The surface this antibody Fv covers on its target, a Sel1 repeat protein from Neisseriaceae, is mostly helical. It mixes lysines with exposed aromatic side chains and takes in a short loop.

Target sequence: MTSEFHPFQQLLTRAKAGDAECFYAVAVCYTTAYGVAADNEQALYWYKKAWKHQHDSETAMAIARIYFHQHNTRNAVYWLEKAVDLGDACAAFEYVQHLMNKKKIKSDILLWQLLTKVVASPDISDEQRNQAFDMIKELSKQ

Starting heavy and light chains: VH: EVQLQQSGAELVKPGASVKLSCTASGFTFTSSTIHWVKQRPEQGLEWIGRINPNNGFIKYDPKFQGKATITADTSSNSAYLQLSSLTSEDTAVYYCSRKDTSSPRFYWGQGTLVTVSA VL: DIQMTQSPSSLSASLGGKVTITCKASQDLFDELAWYQHKPGKGPRLLIHYADDLQPGIPSRFSGSGSGRDYSFSISNLEPEDIATYYCLQNDSPLTFGGGTKLEIK

Predicted structure:
């Protein structure tokens, strides 16, 4: 039960009044159970309002992770692709994994561009970078 | 006023290649994705692919991989569509379209007719 | 890949009447669906975005509705300039168009 003076309640009040700067923060509260019980449907509602106001990869990835946790791969990939289009390297790695698993292995320009960004990114773990190099080797055999 | 100006009509022979251009004015080119769309007579609109000049990503519809090559030149605020190994099925009007990276709004060029005739 | 099924493929209606066009997606589009008007010799014109948000300068006789996978578009008080082909569009990456609806005024 949330107190009227808890920081979450102040954020929620502002978000309900249309303060778009609060949308993302409210959604994070519902995801992490900060000042409110965890509720993924409420988190999705507020993340989608944040996305409509301003497209950023952090919001798209947050939505994708909720759908991944729900085993809704189709919806998760929908939002993952949005983060990739905005340049998120972690999203690019996950997207390449999805494309390689879903399609017969074929070289195409998007896969090469994504893999190049992944291997060069400081935001990718060494393990992920090595996996990306292995994918590059596999595509080069084509 | 935001405008996309496309290159003029093309009459080309089967087996040749053609390169179409789309030049933007009235906005920053790097804040947009540029899409190419094909329309044949009595047919619907078909998405060919897109380029995001800001991050360099290019994506094609699988039907157009190997047929189409999309490029961009940010210094001239232009995007290009090259079509290779032309056949009569490539006879169509080709549109470029701009989408702001943070918005669902699309702006469209006037179209370029490509006619492939022996 | 998202599939868009637009119905009907053609319509004939009277001046002053009302028409409704539907679009069904193969998955949830999260209201990220737009409606476009296309006339020969011109680029497509955006009418509605986010399923029901009418674009500035577009007459209020155009309207959109729907959510999830099922979306509708209506034109009331039909005028001669409404003769066009209308498309639904999933307007992010990749772009996916419905098959179009050719509207004629009888």
């Amino acid at each position: 039960m949330t107190s009227e003076f808890h920081p979450f309640q102040q954020l929620l009040t502002r978000a309900k009044a249309g303060d778009a700067e609060c949308f993302y923060a409210v959604a994070v509260c519902y995801t992490t159970a900060y000042g409110v019980a965890a509720d993924n449907e409420q988190a999705l509602y507020w993340y989608k309002k944040a996305w409509k106001h301003q497209h950023d990869s952090e919001t798209a990835m947050a939505i994708a992770r909720i759908y991944f946790h729900q085993h809704n791969t189709r919806n998760a990939v929908y939002w993952l692709e949005k983060a990739v289009d905005l340049g998120d390297a972690c999203a690019a790695f996950e997207y390449v994994q999805h494309l390689m698993n879903k399609k017969k292995i074929k070289s195409d320009i998007l896969l090469w561009q994504l893999l190049t960004k992944v291997v060069a990114s400081p935001d990718i773990s060494d393990e992920q970078r090595n996996q990306a190099f292995d994918m590059i080797k596999e595509l080069s055999k084509q | 006023e935001v405008q996309l100006q496309q290159s003029g009509a093309e009459l080309v022979k089967p087996g040749a290649s053609v390169k179409l251009s789309c030049t933007a004015s009235g906005f920053t080119f790097t804040s947009s994705t540029i899409h190419w769309v094909k329309q044949r007579p009595e047919q619907g609109l078909e998405w060919i692919g897109r380029i995001n000049p800001n991050n360099g990503f290019i994506k094609y519809d699988p039907k157009f991989q190997g047929k189409a090559t999309i490029t961009a030149d940010t210094s001239s605020n232009s995007a290009y569509l090259q079509l290779s190994s032309l056949t009569s099925e490539d006879t169509a009007v080709y549109y470029c379209s701009r989408k702001d990276t943070s918005s669902p709004r699309f702006y469209w060029g006037q179209g370029t007719l490509v006619t492939v005739s022996a | 890949d998202i599939q868009m099924t637009q119905s009907p493929s053609s319509l004939s209606a009277s001046l002053g009447g009302k028409v409704t066009i539907t679009c069904k997606a193969s998955q949830d589009l999260f209201d990220e669906l737009a409606w476009y008007q296309h006339k020969p010799g011109k680029g497509p014109r955006l009418l509605i975005h986010y399923a029901d948000d009418l674009q500035p300068g577009i007459p209020s006789r155009f309207s959109g509705s729907g959510s999830g996978r099922d979306y509708s578009f209506s034109i009331s008080n039909l005028e001669p300039e409404d003769i066009a082909t209308y498309y639904c569009l999933q307007n992010d990456s990749p772009l996916t168009f419905g098959g179009g609806t050719k509207l004629e005024i009888k």

Residues are numbered sequentially along each chain, without an antibody numbering scheme. All structures and binding effects here are computed estimates that await experimental confirmation. Each design is compared with the parent sequence, the best one up to that point.

## Design 1: light-chain Asp92Leu

With light-chain Asp92Leu in place, the binder is predicted to fall far short of the parent sequence. In CDR-L3, Asp92 forms a salt bridge with target Lys82, though it also lies near the like-charged target Asp85. Leucine yields no reliable binding pose, suggesting that the attraction matters more than the repulsion. Asp92 stays.

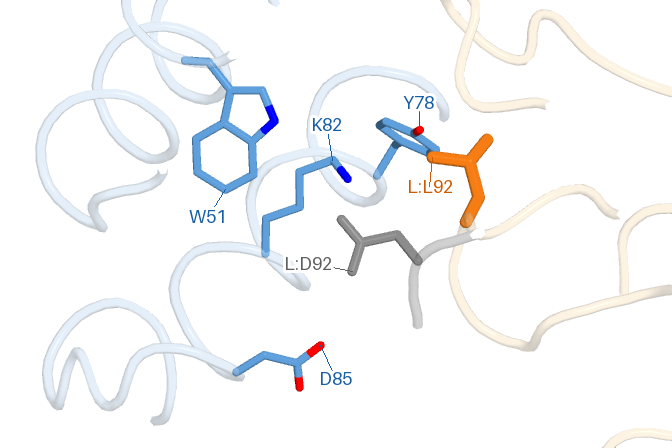
Light-chain Asp92Leu laid onto the parent's pose, with the old side chain gray, the new one orange, and target Trp51, Tyr78, Lys82 and Asp85 blue. Throughout, dashed lines are the polar contacts of just the one model drawn; a bond that most other predictions lack is treated as absent in the text.

## Design 2: heavy-chain Pro104Gly

Predicted binding improves after heavy-chain Pro104Gly. The CDR-H3 proline has no lasting target contact, and glycine only grazes target His55, but nearby heavy-chain Ser102 gains a backbone-to-backbone hydrogen bond with His55. Glycine's flexibility probably lets the loop settle there. The improvement comes despite lost contacts from heavy-chain Asn55, Phe57 and Lys59 to target Lys117, Val84 and Glu81, respectively. Gly104 is carried forward.

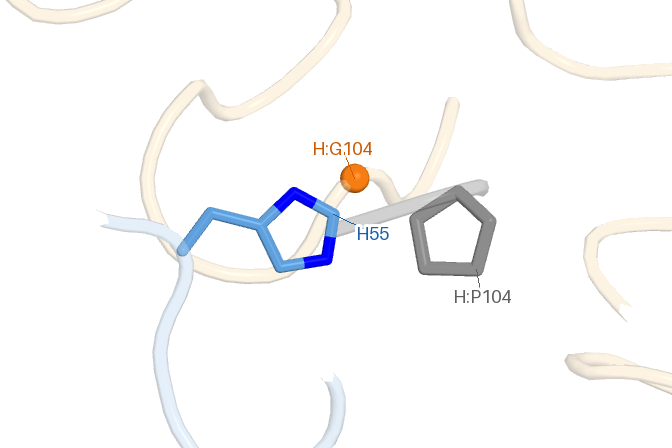
Heavy-chain Pro104Gly, shown with target His55.

## Design 3: heavy-chain Phe57Glu, light-chain Asp92Arg

Together, heavy-chain Phe57Glu and light-chain Asp92Arg sharply lower predicted affinity. Phe57, in CDR-H2, rests against target Gln113, Leu114 and Lys117, and glutamate would bring charge to this partly nonpolar patch. Arg92 would replace the partner of target Lys82 with a like charge. Either could explain why no dependable pose emerges, and neither is kept.

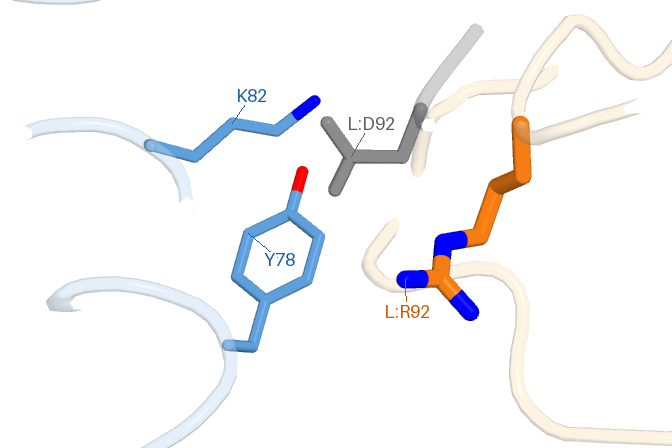
Light-chain Asp92Arg, shown with target Tyr78 and Lys82.

## Design 4: light-chain Leu29Gln and Tyr50Met

Adding light-chain Leu29Gln and Tyr50Met is expected to weaken binding. The backbone of Leu29, in CDR-L1, hydrogen-bonds to target Tyr78, whereas glutamine hardly reaches it. In CDR-L2, methionine lies against target Lys52 as tyrosine does. Light-chain Asp52 gains a salt bridge to that lysine, but light-chain Ile2 and Phe30 lose packing on target Tyr78 and Lys48, respectively. A shifted CDR-L1 may be responsible, although the edits are not separated. Both are dropped.

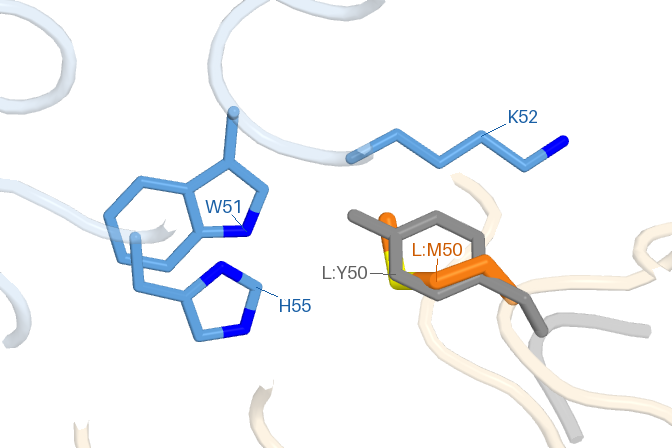
Light-chain Tyr50Met, shown with target Trp51, Lys52 and His55.

## Design 5: heavy-chain Ser103Gln, light-chain Glu32Arg

With heavy-chain Ser103Gln and light-chain Glu32Arg, modelled binding comes out far weaker than for the parent sequence. Ser103 makes a backbone hydrogen bond to target His55. Glu32, in CDR-L1, hydrogen-bonds to target Trp51 and Tyr78 and pairs with Lys82. Arginine would reverse the charge in a site suited to a carboxylate, a plausible but unisolated reason that no credible pose is found. The parent sequence stands.

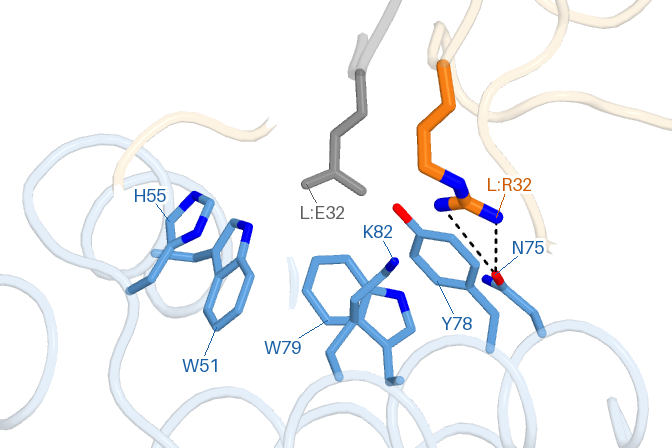
Light-chain Glu32Arg, shown with target Trp51, Tyr78, Lys82 and their neighbours.

## Design 6: heavy-chain Ser103Asn

With heavy-chain Ser103Asn in place, the model has the binder roughly matching the parent sequence. The backbone hydrogen bond to target His55 fades to a light touch, while light-chain Asp92 gains packing on target Lys82. This tolerance of an amide at 103 points tentatively to Glu32Arg as the larger problem in design 5. Ser103 is retained.

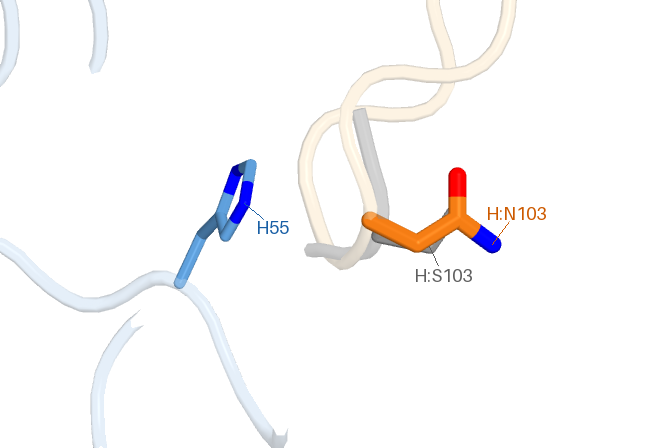
Heavy-chain Ser103Asn, shown with target His55.

## Design 7: heavy-chain Phe57Met and Gly104Asn

Predicted binding drops steeply after heavy-chain Phe57Met and Gly104Asn. Methionine replaces the ring lying on target Gln113, Leu114 and Lys117 with a flexible chain, and asparagine adds bulk beside target His55. Looser packing or a restricted CDR-H3 could be the cause, but without a trustworthy pose the two cannot be distinguished. Neither edit is kept.

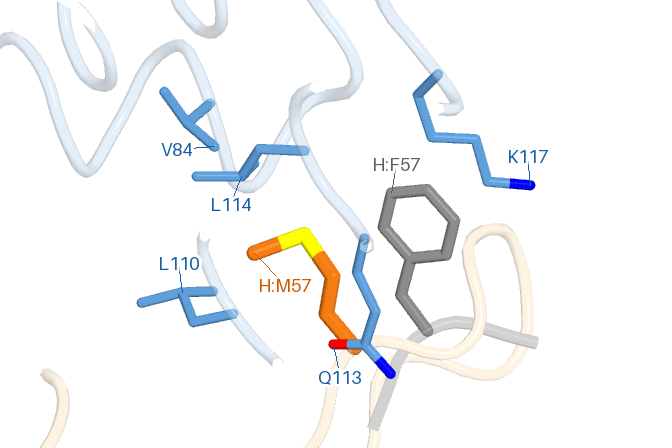
Heavy-chain Phe57Met, shown with target Val84, Leu110, Gln113, Leu114 and Lys117.

## Design 8: light-chain Phe30His and Asp53Ser

Light-chain Phe30His and Asp53Ser together greatly lower computed affinity. Phe30, in CDR-L1, nestles among target Lys48, Tyr67, Asn75, Tyr78 and Trp79, and histidine offers a smaller, more polar ring. In CDR-L2, serine cannot reproduce the salt bridge from Asp53 to target Lys52. The model finds no convincing pose, so this result alone cannot apportion the loss. The pair is discarded.

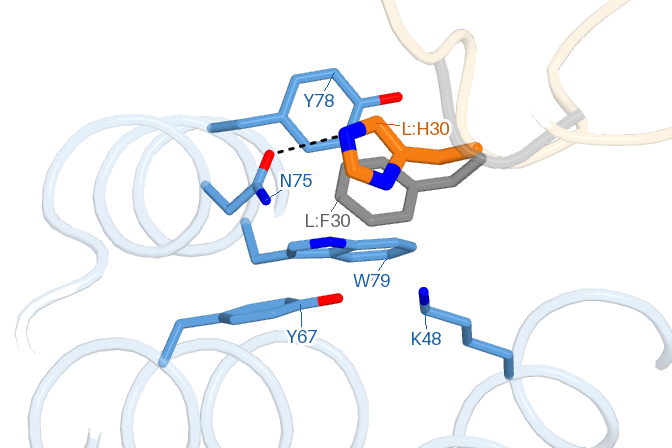
Light-chain Phe30His, shown with target Lys48, Tyr67, Asn75, Tyr78 and Trp79.

## Design 9: heavy-chain Gly104Asp, light-chain Ser93Ile

Adding heavy-chain Gly104Asp and light-chain Ser93Ile is predicted to make binding much weaker. Gly104 only brushes target His55, as does Ser93, in CDR-L3, with target Asp85. Such faint contacts do little to explain why no reliable pose remains. Aspartate may constrain CDR-H3, or isoleucine may sit poorly beside a carboxylate. Both edits are dropped.

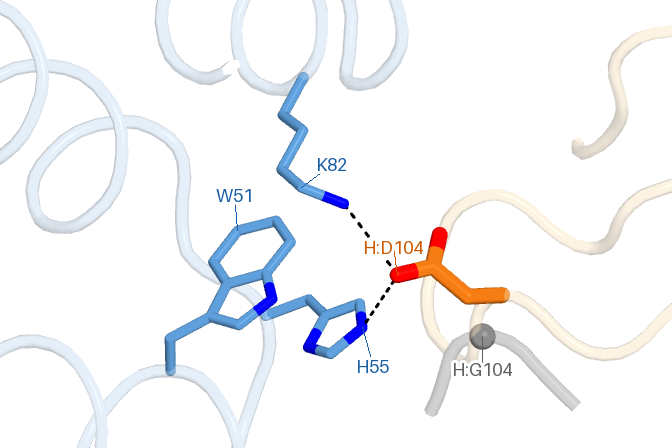
Heavy-chain Gly104Asp, shown with target Trp51, His55 and Lys82.

## Design 10: heavy-chain Phe57Ile and Ile58Leu

With heavy-chain Phe57Ile and Ile58Leu, computed binding comes out stronger than for the parent sequence. Ile57 still packs against target Gln113 and Lys117, though no longer Leu114, and Leu58 preserves the backbone hydrogen bond to Gln113. Heavy-chain Asn55 regains its backbone hydrogen bond to Lys117. The new aliphatic pair may seat CDR-H2 better against this helix, though neither edit can be credited alone. Both are carried forward.

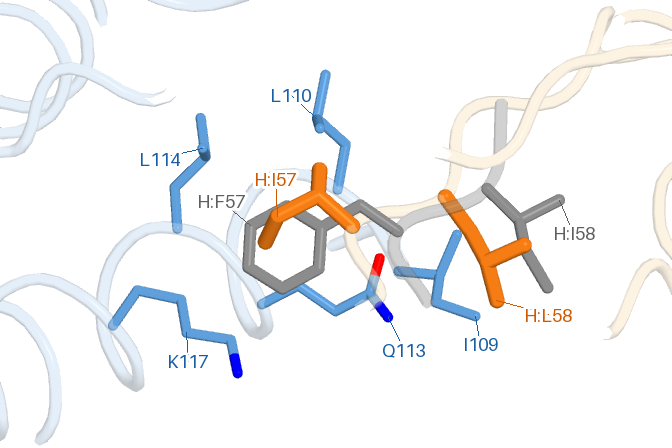
Heavy-chain Phe57Ile and Ile58Leu, shown with target Ile109, Leu110, Gln113, Leu114 and Lys117.

## Design 11: light-chain Phe30His and Asn91Gly

With light-chain Phe30His and Asn91Gly in place, the binder is predicted to outbind the parent sequence. Histidine keeps phenylalanine's packing and adds hydrogen bonds to target Lys48, Asn75 and Trp79, so a polar ring seems to suit this pocket. Position 91, in CDR-L3, has no steady target contact before or after, yet light-chain Glu32 and Asp92 gain packing on target Trp51 and Asp85, respectively.

Since Phe30His also appears in design 8, losing Asp53 may explain that result, although Gly91 or the altered CDR-H2 could be what makes histidine acceptable here. Both edits join the parent sequence.

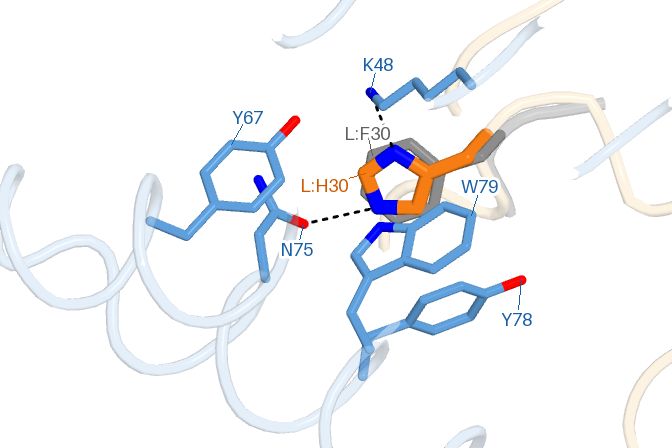
Light-chain Phe30His, shown with target Lys48, Tyr67, Asn75, Tyr78 and Trp79.

## Design 12: light-chain Gln55Glu

Predicted binding is essentially unchanged after light-chain Gln55Glu. Neither side chain at this CDR-L2 position holds a target contact, so the added charge presumably has no partner within reach. Gln55 stays.

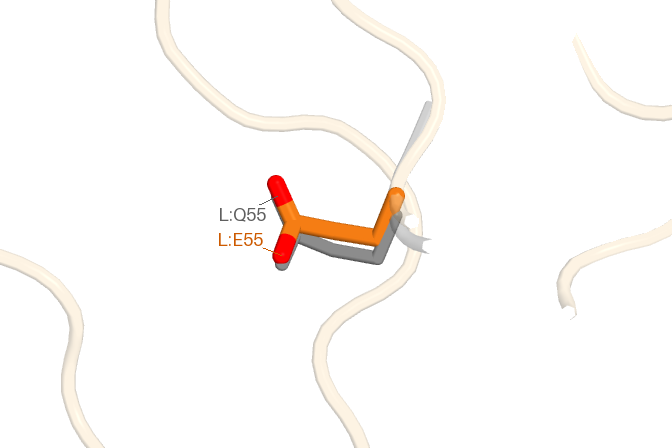
Light-chain Gln55Glu, with no target residue near enough to draw.

## Design 13: heavy-chain Asn54Leu and Leu58Ile

The pairing of heavy-chain Asn54Leu and Leu58Ile lowers modelled affinity. In CDR-H2, Asn54 has no steady contact, and leucine merely skims target Leu86 and Gly87. Restoring Ile58 reduces the backbone hydrogen bond with target Gln113 to a faint touch. Heavy-chain Asn52 gains a hydrogen bond to the backbone of target Asp85, but heavy-chain Ile57 leaves target Lys117, and the packing gained in design 11 disappears. Ile58 forms the Gln113 bond in earlier designs, so the loss probably depends on its neighbours. Neither edit is kept.

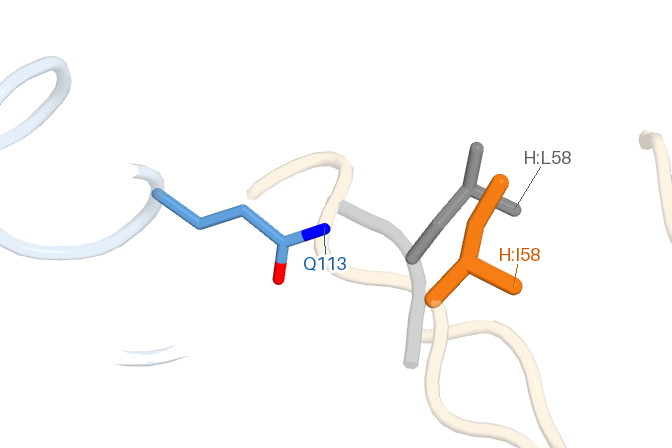
Heavy-chain Leu58Ile, shown with target Gln113.

## Design 14: heavy-chain Ser103Asp

Adding heavy-chain Ser103Asp is expected to make little difference to binding. Serine and aspartate both just graze target His55, and light-chain Glu32 loses its packing on target Trp51. As with asparagine, the position seems to tolerate a small polar substitute. Ser103 remains.

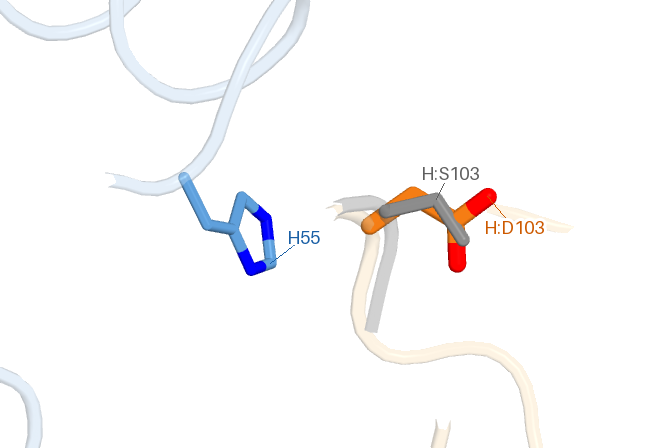
Heavy-chain Ser103Asp, shown with target His55.

## The final design

Design 11 is the best overall, carrying heavy-chain Phe57Ile, Ile58Leu and Pro104Gly with light-chain Phe30His and Asn91Gly. It is predicted to bind far better than the starting design, with moderate confidence in the modelled interface.

Final sequences: VH: EVQLQQSGAELVKPGASVKLSCTASGFTFTSSTIHWVKQRPEQGLEWIGRINPNNGILKYDPKFQGKATITADTSSNSAYLQLSSLTSEDTAVYYCSRKDTSSGRFYWGQGTLVTVSA VL: DIQMTQSPSSLSASLGGKVTITCKASQDLHDELAWYQHKPGKGPRLLIHYADDLQPGIPSRFSGSGSGRDYSFSISNLEPEDIATYYCLQGDSPLTFGGGTKLEIK

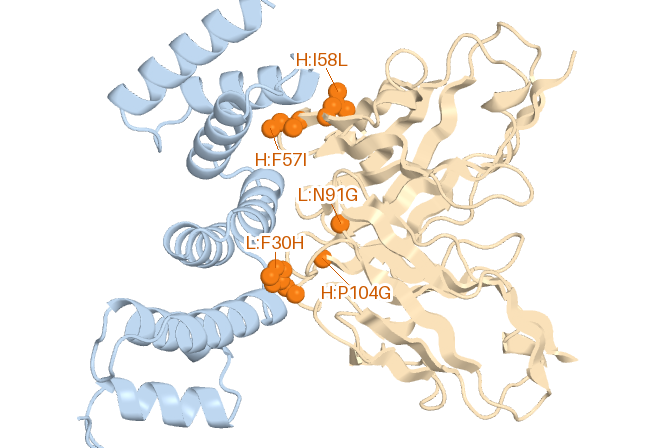
The final complex, with the target pale blue, the binder pale orange, and side chains that differ from the start as orange spheres.

## What this target wants

On the light chain, the predictions favor a ring at 30, with histidine both packing and hydrogen-bonding in the best design, where it accompanies Gly91. They favor acidic Glu32 facing target Trp51, Tyr78 and Lys82, and Asp53 paired with target Lys52. Leu29 and Tyr50 hold further contacts to target Tyr78 and Lys52. Asp92 also appears worth keeping, although its salt bridge is not evident in the final model.

On the heavy chain, they favor aliphatic Ile57 and Leu58 against target Lys117 and Gln113, with Arg50 pairing with target Asp85 and Lys59 resting on target Leu110. Flexible Gly104 seems to let the Ser102 backbone meet target His55, while 103 accepts several small polar residues.

The predictions argue against removing or reversing the negative charges at light-chain 32, 53 and 92, and against replacing heavy-chain Gly104. Of these cautions, only the one for Asp92 is supported by a lone substitution in the light chain, while the case for Gly104 rests most firmly on its advantage over proline.